# A nanobody against immunity protein Imm1

Our target was the bacterial immunity protein Imm1: MIVYEFNGKKECNNLIELQEVLKHRSKGNSNEFELRTELEYPFLTILIKEELACVHYFKDENDCGHYAYTDNNGLEEEYVIFNIGSENAESEISKELVIPVEQAYIAAIDFFETCEMSKRMKWFEL

The starting nanobody, numbered sequentially along its chain, was: DVQLVESGGGSVQAGGSLRLSCAASGREYIIFKAAWFRQAPGKEREFVVAINAADGSESYADSVKGRFTISVDNAKDTVYLQMNSLKPEDTAVYYCAARVLEYGTRRLKTYWGLGTQVTVSS

Modelled complex:
Amino acid sequence: MIVYEFNGKKECNNLIELQEVLKHRSKGNSNEFELRTELEYPFLTILIKEELACVHYFKDENDCGHYAYTDNNGLEEEYVIFNIGSENAESEISKELVIPVEQAYIAAIDFFETCEMSKRMKWFEL
Amino acid sequence: DVQLVESGGGSVQAGGSLRLSCAASGREYIIFKAAWFRQAPGKEREFVVAINAADGSESYADSVKGRFTISVDNAKDTVYLQMNSLKPEDTAVYYCAARVLEYGTRRLKTYWGLGTQVTVSS
């Protein structure tokens, strides 16, 4: 599996390598990960800012994807600012699509093993 | 912007039925959650029913349980409220509310309709 991030890419051949890469952070304690196999689909994207994440799964070319979501993450603010596309570009994400970073690691592990959305969290289909 | 338009209101006798529709019009969007609220004259707006479109879970105010049913038609981007066994106490303006995601964004916004009148005669 190849994991893309702001500052490069890494081939991950096991869960240890995957988990090590997913701890990489760039400017502002942030990163954007894209988990890809040799196939164009499926793939998983993970935005991380500090201890918060946004996870988006793409099944195939005709799929707008699925967001991991939560009914209660304890956030008071309507939006959380993430870096998307580059470490210098910011965008607001609604708190419902923001999960704890630990759940993003779970989503990544399950995707690495199955190429599917983790069954250990809720998903909102686009 | 998304615009919500309610329809299906009107006058019925007690024990009758009505089906309210709430159609979302505008850009490409996805309903995340939807709800119906109602407001009788001189009273505060009150919760009636909600649905989480992501998992299908529903919640009802005690006063309408077993009589009202919410549903969503994703193909038509429309929310429905089936109201059965109507009582004079159900007389109110009914408002649709939806929390929606606009395509190309990761921002959810809440929109309200203008309301539709429901009148139940004894």

Every structure here was computed, and each mutation's effect was inferred from how a model rated the interface, not measured.

## Across the binding loops

We began with I31P, A54T and R107T together, a mutant predicted to be harmful. In the binder, Ile31 of CDR1 had only grazed the target's Phe124, Ala54 of CDR2 had rested against its Tyr69 and Phe124, and Arg107 of CDR3 against its Tyr79. The model could not place the mutant reliably, and we could not single out a culprit. The starting sequence remained our working design.

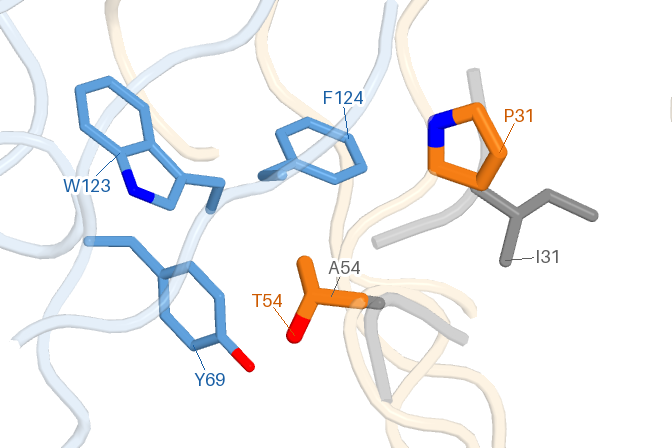
A54T and I31P overlaid on the earlier pose, with old side chains gray, new ones orange, and the target's Tyr69, Trp123 and Phe124 blue. Throughout, dashed lines are the polar contacts of just the one model drawn; the text follows the consensus of the predictions, so the two can differ.

Next came F32I in CDR1, also predicted to be harmful. The binder's Phe32 had lain against the target's Tyr69, Glu96 and Phe124, and with isoleucine no dependable complex emerged. Isoleucine is just as greasy, but it may lack the broad, flat face that suits those aromatic neighbours.

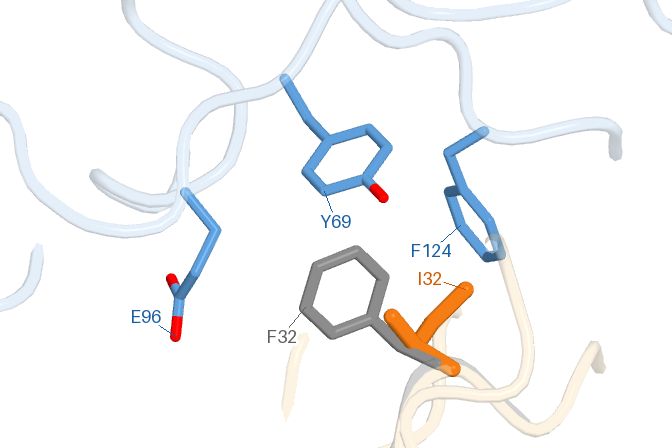
F32I overlaid on the earlier pose, beside the target's Tyr69, Glu96 and Phe124.

## CDR3 and its neighbours

For Y103D, the prediction was harmful. The binder's Tyr103 had covered the target's Cys64, and the mutant's position was left uncertain. A short, charged aspartate would probably be a poor cover for a largely nonpolar side chain.

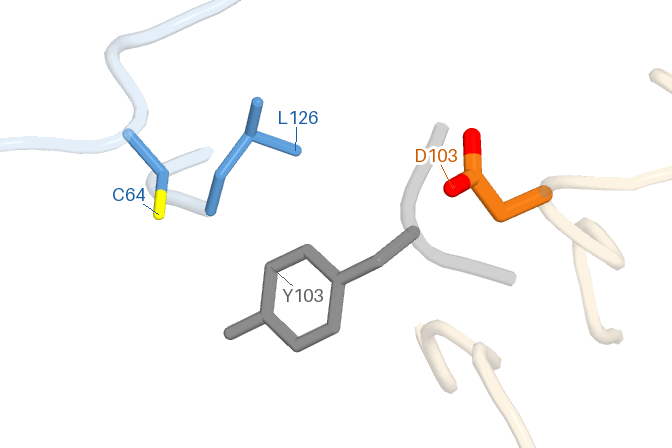
Y103D overlaid on the earlier pose, near the target's Cys64 and Leu126.

R106K kept the positive charge, yet it was predicted to be harmful. The binder's Arg106 had hydrogen-bonded to the target's Tyr67, packed against Tyr67 and Ile93, and paired backbone to backbone with Ser94. The lysine version found no convincing placement, which suggested that charge alone was not what this position supplied.

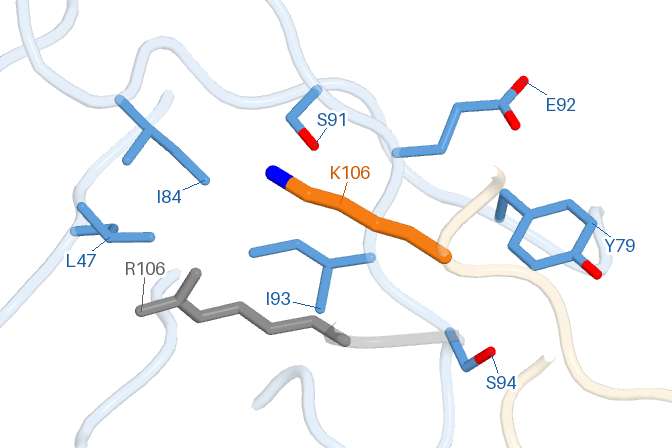
R106K overlaid on the earlier pose, among target residues including Ile84, Glu92, Ile93 and Ser94.

What about K109L? It was predicted to be harmful, and the model could not settle on a complex. The binder's Lys109 had made no consistent contact with the target, so the contacts offered no explanation.

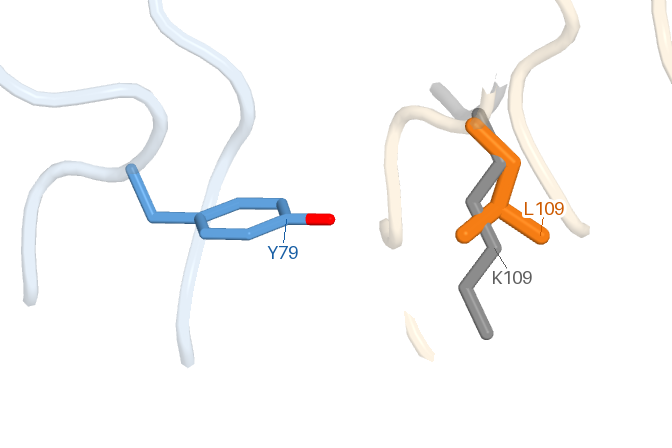
K109L overlaid on the earlier pose, near the target's Tyr79.

One position back, L108I came out as harmful in the prediction. The binder's Leu108 had hydrogen-bonded through its backbone to the target's Ser94 and nestled against Ser94, Glu96 and Leu97. With isoleucine the arrangement became uncertain. The two side chains are the same size, but isoleucine branches right beside the backbone, perhaps an awkward shape here.

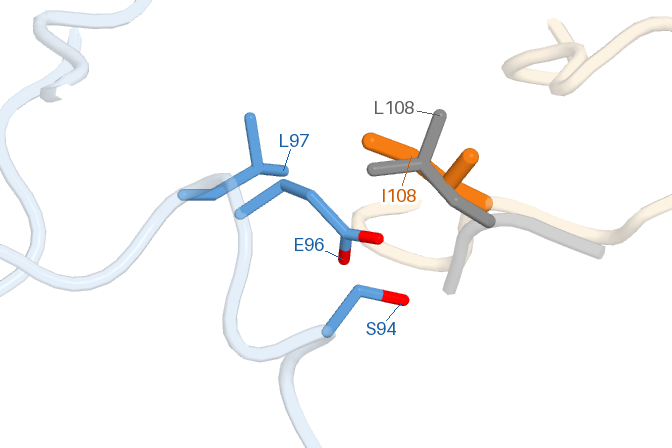
L108I with the target's Ser94, Glu96 and Leu97.

## The surface around the target's Phe124

Combining F32L, L101V and L108I was predicted to be harmful as well. The binder's Phe32 and Leu108 had flanked the target's Glu96, while its Leu101 had leaned on the target's Tyr67 and Phe124. All stayed hydrophobic, but no trustworthy complex resulted. Since L108I had already done poorly alone, we learned little about the other two mutations.

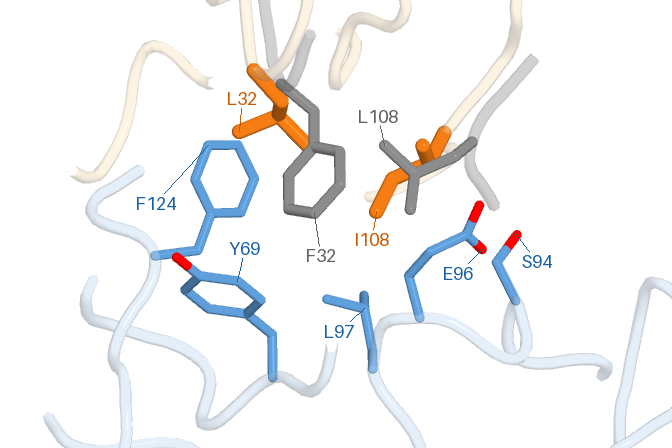
L108I and F32L overlaid on the earlier pose, with the target's Tyr69, Ser94, Glu96, Leu97 and Phe124.

The model judged F32K harmful. You might imagine a lysine pairing with the target's Glu96, but the mutant could not be positioned with confidence. Like isoleucine, lysine removed the ring that had met the target's Tyr69 and Phe124, so aromatic packing seemed the likely need.

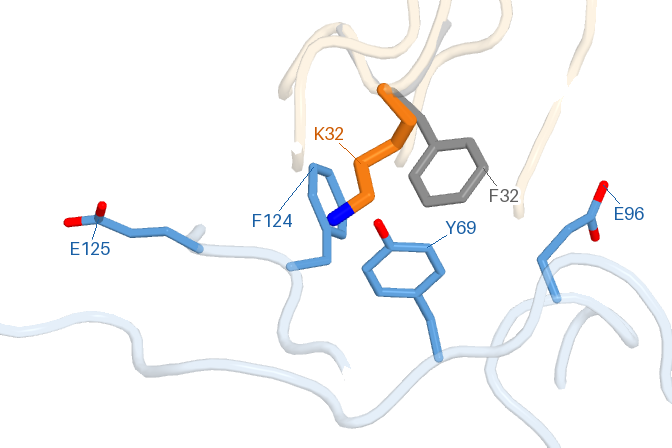
F32K overlaid on the earlier pose, beside the target's Tyr69, Glu96, Phe124 and Glu125.

## CDR3 near the target's Tyr79

Back in CDR3, R107S was predicted to be harmful. The binder's long Arg107 side chain had lain along the target's Tyr79, and the serine mutant had no reliable placement. Serine was probably too short to reach that ring, as the earlier threonine may have been.

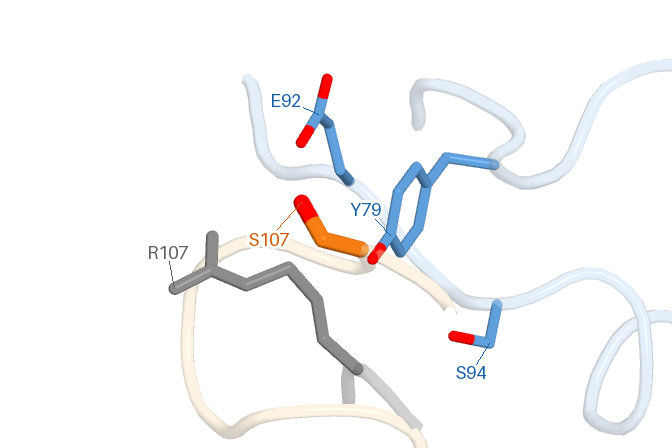
R107S overlaid on the earlier pose, near the target's Tyr79, Glu92 and Ser94.

K109F, too, drew a prediction of harm. Again the complex was uncertain, and again there was no steady lysine contact to lose. Both hydrophobic replacements might have disturbed the binder's own loop, but that was only a guess.

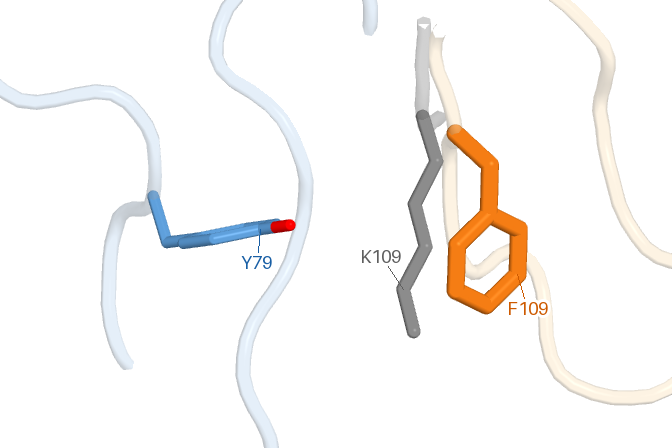
K109F overlaid on the earlier pose, near the target's Tyr79.

## CDR2, CDR1 and the adjoining CDR3

Then came N52L in CDR2, which was predicted to be helpful. The binder's Asn52 had merely brushed the target's Tyr69 and Asp71, whereas leucine packed against Asp71. Even a charged residue has carbon atoms to lean on, and leucine plausibly filled a loose spot beside them. This mutant became the working design.

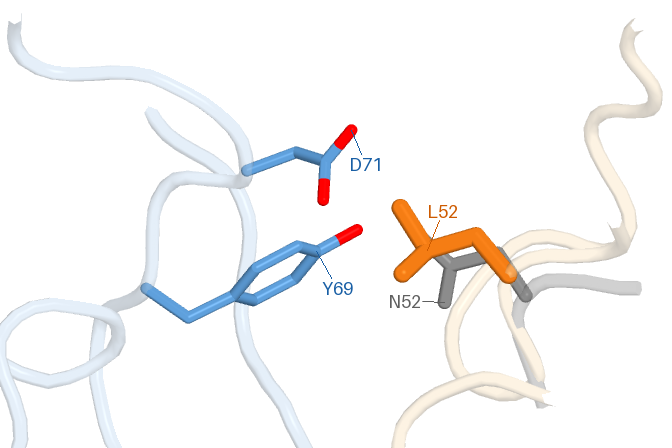
N52L beside the target's Tyr69 and Asp71.

On that background, I30H in CDR1 was predicted to be helpful. Histidine touched the same target residues as isoleucine had, Phe124 and Leu126, and the binder's Leu101 picked up packing against the target's Tyr67, as in the starting design. A flat, more polar ring may have suited the end of the target's chain, though the contacts did not settle why. We carried His30 forward with Leu52.

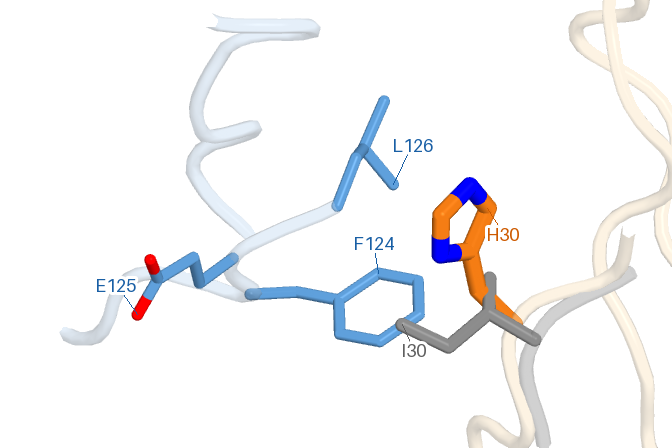
I30H beside the target's Phe124, Glu125 and Leu126.

Together, D55N, L101R and R107I were predicted to be severely harmful. In the working design, Asp55 had formed a hydrogen bond with the target's Tyr69 and a salt bridge with its Lys122. The binder's Leu101 had sat against the target's Tyr67, Phe124 and Leu126, and its Arg107 against the target's Tyr79 and Glu92. No credible complex remained. Losing a charge pair, putting charge into a greasy patch or shortening the arginine could each have contributed.

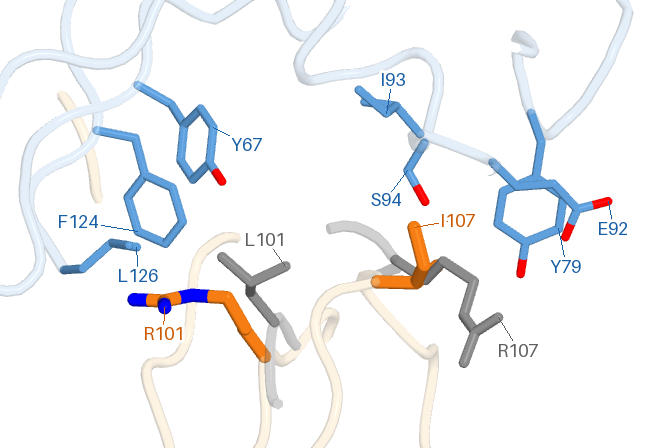
L101R and R107I overlaid on the earlier pose, with target residues including Tyr67, Tyr79, Glu92, Phe124 and Leu126.

L108F by itself was predicted to be harmful. Phenylalanine kept leucine's contacts with the target's Ser94, Glu96 and Leu97, and reached its Phe124 as well. But the binder's His30 lost touch with that same Phe124, and its Leu101 came away from the target's Tyr67 and Leu126. In this setting, the larger ring seemed to gain its contact at its neighbours' expense, so we kept leucine.

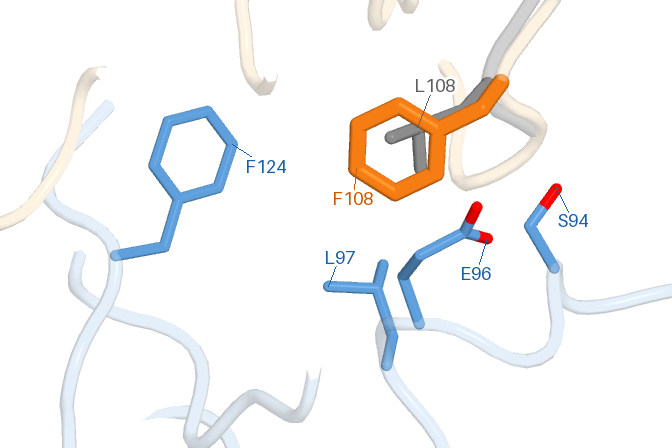
L108F with the target's Ser94, Glu96, Leu97 and Phe124.

With L52R, A54P and L101K, the predicted harm was large. The binder's Leu52 had packed against the target's Asp71, and its Ala54 and Leu101 against the hydrophobic surface around the target's Phe124. The model could not place this mutant reliably. A charge at position 101 had once more accompanied a steep fall, but a bulky arginine or a rigid proline in CDR2 could equally have been responsible.

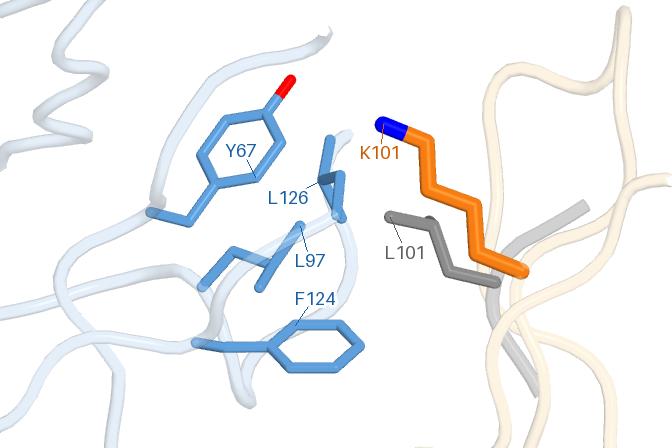
L101K overlaid on the earlier pose, among the target's Tyr67, Leu97, Phe124 and Leu126.

## CDR3 and the loop around the target's Leu75

Now consider R99K, R106T and L108F, a combination predicted to be helpful. The binder's Arg99 had made salt bridges with the target's Glu78 and Glu96. Lysine kept the bridge to Glu96, packed against Leu75 and Glu96, and hydrogen-bonded to the backbone of Gly74 and Glu76, all on the target. The binder's Thr106 gave up arginine's contacts with the target's Tyr67 and Ile84, but kept those with Ile93 and Ser94 and added a hydrogen bond to the backbone of Glu92. The binder's Phe108 again reached the target's Phe124.

The effects spread further. The binder's Thr110 and framework Phe37 gained packing on the target's Leu75, with Thr110 also hydrogen-bonding to its backbone. Meanwhile, the binder's His30, Asp55 and Leu101 lost their respective contacts with the target's Phe124, Tyr69 and Tyr67.

Remember that L108F alone had been harmful on this same background, so one or both of its companions changed the balance, perhaps by seating the binder against the Leu75 loop. All three mutations entered the working design.

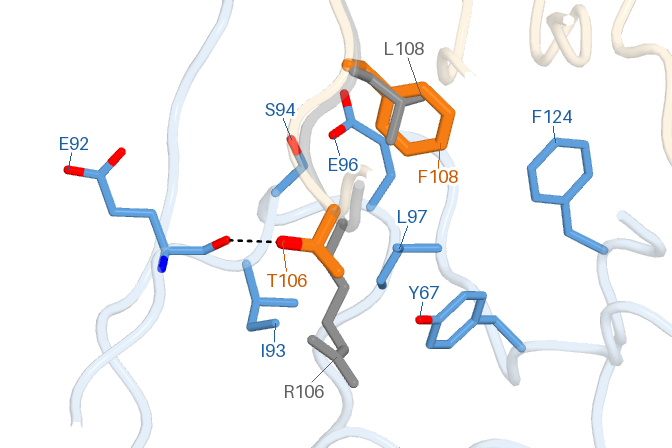
R106T and L108F with target residues including Tyr67, Glu92, Ile93, Ser94, Glu96 and Phe124.

L52P, D55L and T110S were jointly predicted to be very harmful. By now the binder's Leu52 lay against the target's Tyr69 and Asp71, its Asp55 paired with the target's Lys122, and its Thr110 held the target's Leu75 and Glu77. The mutant gave no dependable complex. Proline restricts the backbone, leucine cannot form a salt bridge, and serine lacks threonine's methyl group, but we could not apportion the damage.

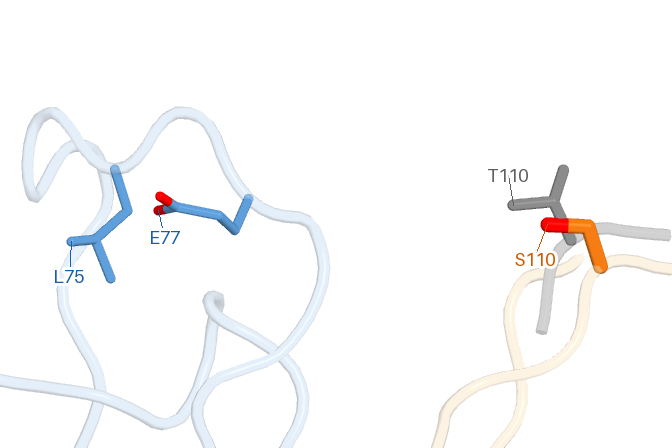
T110S overlaid on the earlier pose, beside the target's Leu75 and Glu77.

For T110K, the predicted effect was harmful. Lysine kept the packing on the target's Leu75 and the backbone hydrogen bond to its Glu77, and added packing on Glu77. The binder's Asp55 even recovered its bond to the target's Tyr69. However, threonine's hydrogen bond to the target's Leu75 backbone disappeared, and that short polar link may have mattered more. Thr110 stayed.

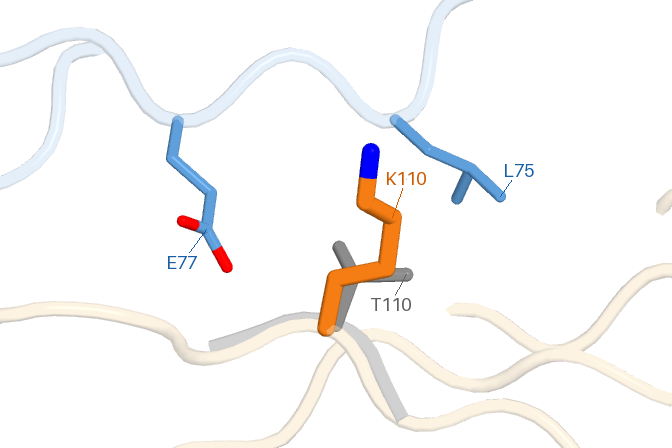
T110K beside the target's Leu75 and Glu77.

## The interface as a whole

The best design carried I30H, N52L, R99K, R106T and L108F. It was predicted to be far better than the start, with a confidently modelled interface.

Its sequence was: DVQLVESGGGSVQAGGSLRLSCAASGREYHIFKAAWFRQAPGKEREFVVAILAADGSESYADSVKGRFTISVDNAKDTVYLQMNSLKPEDTAVYYCAAKVLEYGTTRFKTYWGLGTQVTVSS

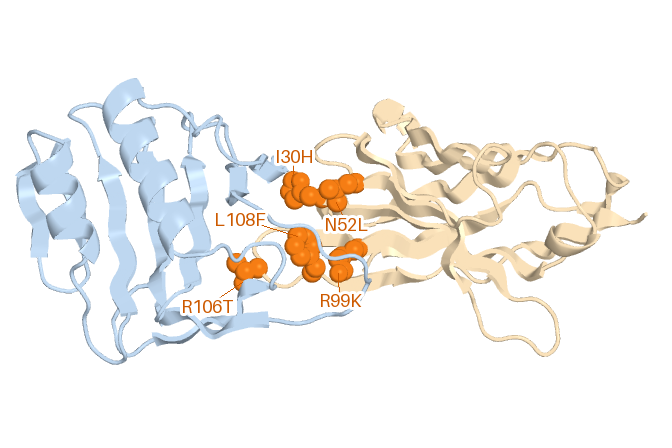
The final complex, with the target pale blue, the binder pale orange, and side chains that differ from the start as orange spheres.

So what did this target want? Around its Tyr69 and Phe124, the predictions favored close packing from the binder: an aromatic ring at 32, leucine at 52 and the small Ala54, with His30 against the target's Leu126. Nearby, the binder's Lys33 and Asp55 paired with the target's Asp71 and Lys122, although neither was tested alone.

Along the target's strand from Glu92 to Ser94, the predictions favored backbone hydrogen bonds from binder positions 106 and 108, with the long Arg107 reaching the target's Tyr79 and Glu92. The binder's Tyr103 supplied a ring over the target's Cys64. Phe108 was favored only in the company of Lys99 and Thr106. The target's Leu75 loop took hydrogen bonds from the binder's Lys99 and Thr110, and hydrophobic cover from framework Phe37 and Trp112.

The predictions argued against removing the binder's rings at 32 or 103, and against lysine at 106 or 110, serine at 107, isoleucine at 108 and hydrophobic residues at 109. Charge at 101 was suspect, though seen only in combinations. Above all, they favored side chains that fitted together with their neighbours, since an added contact did not by itself make a better design.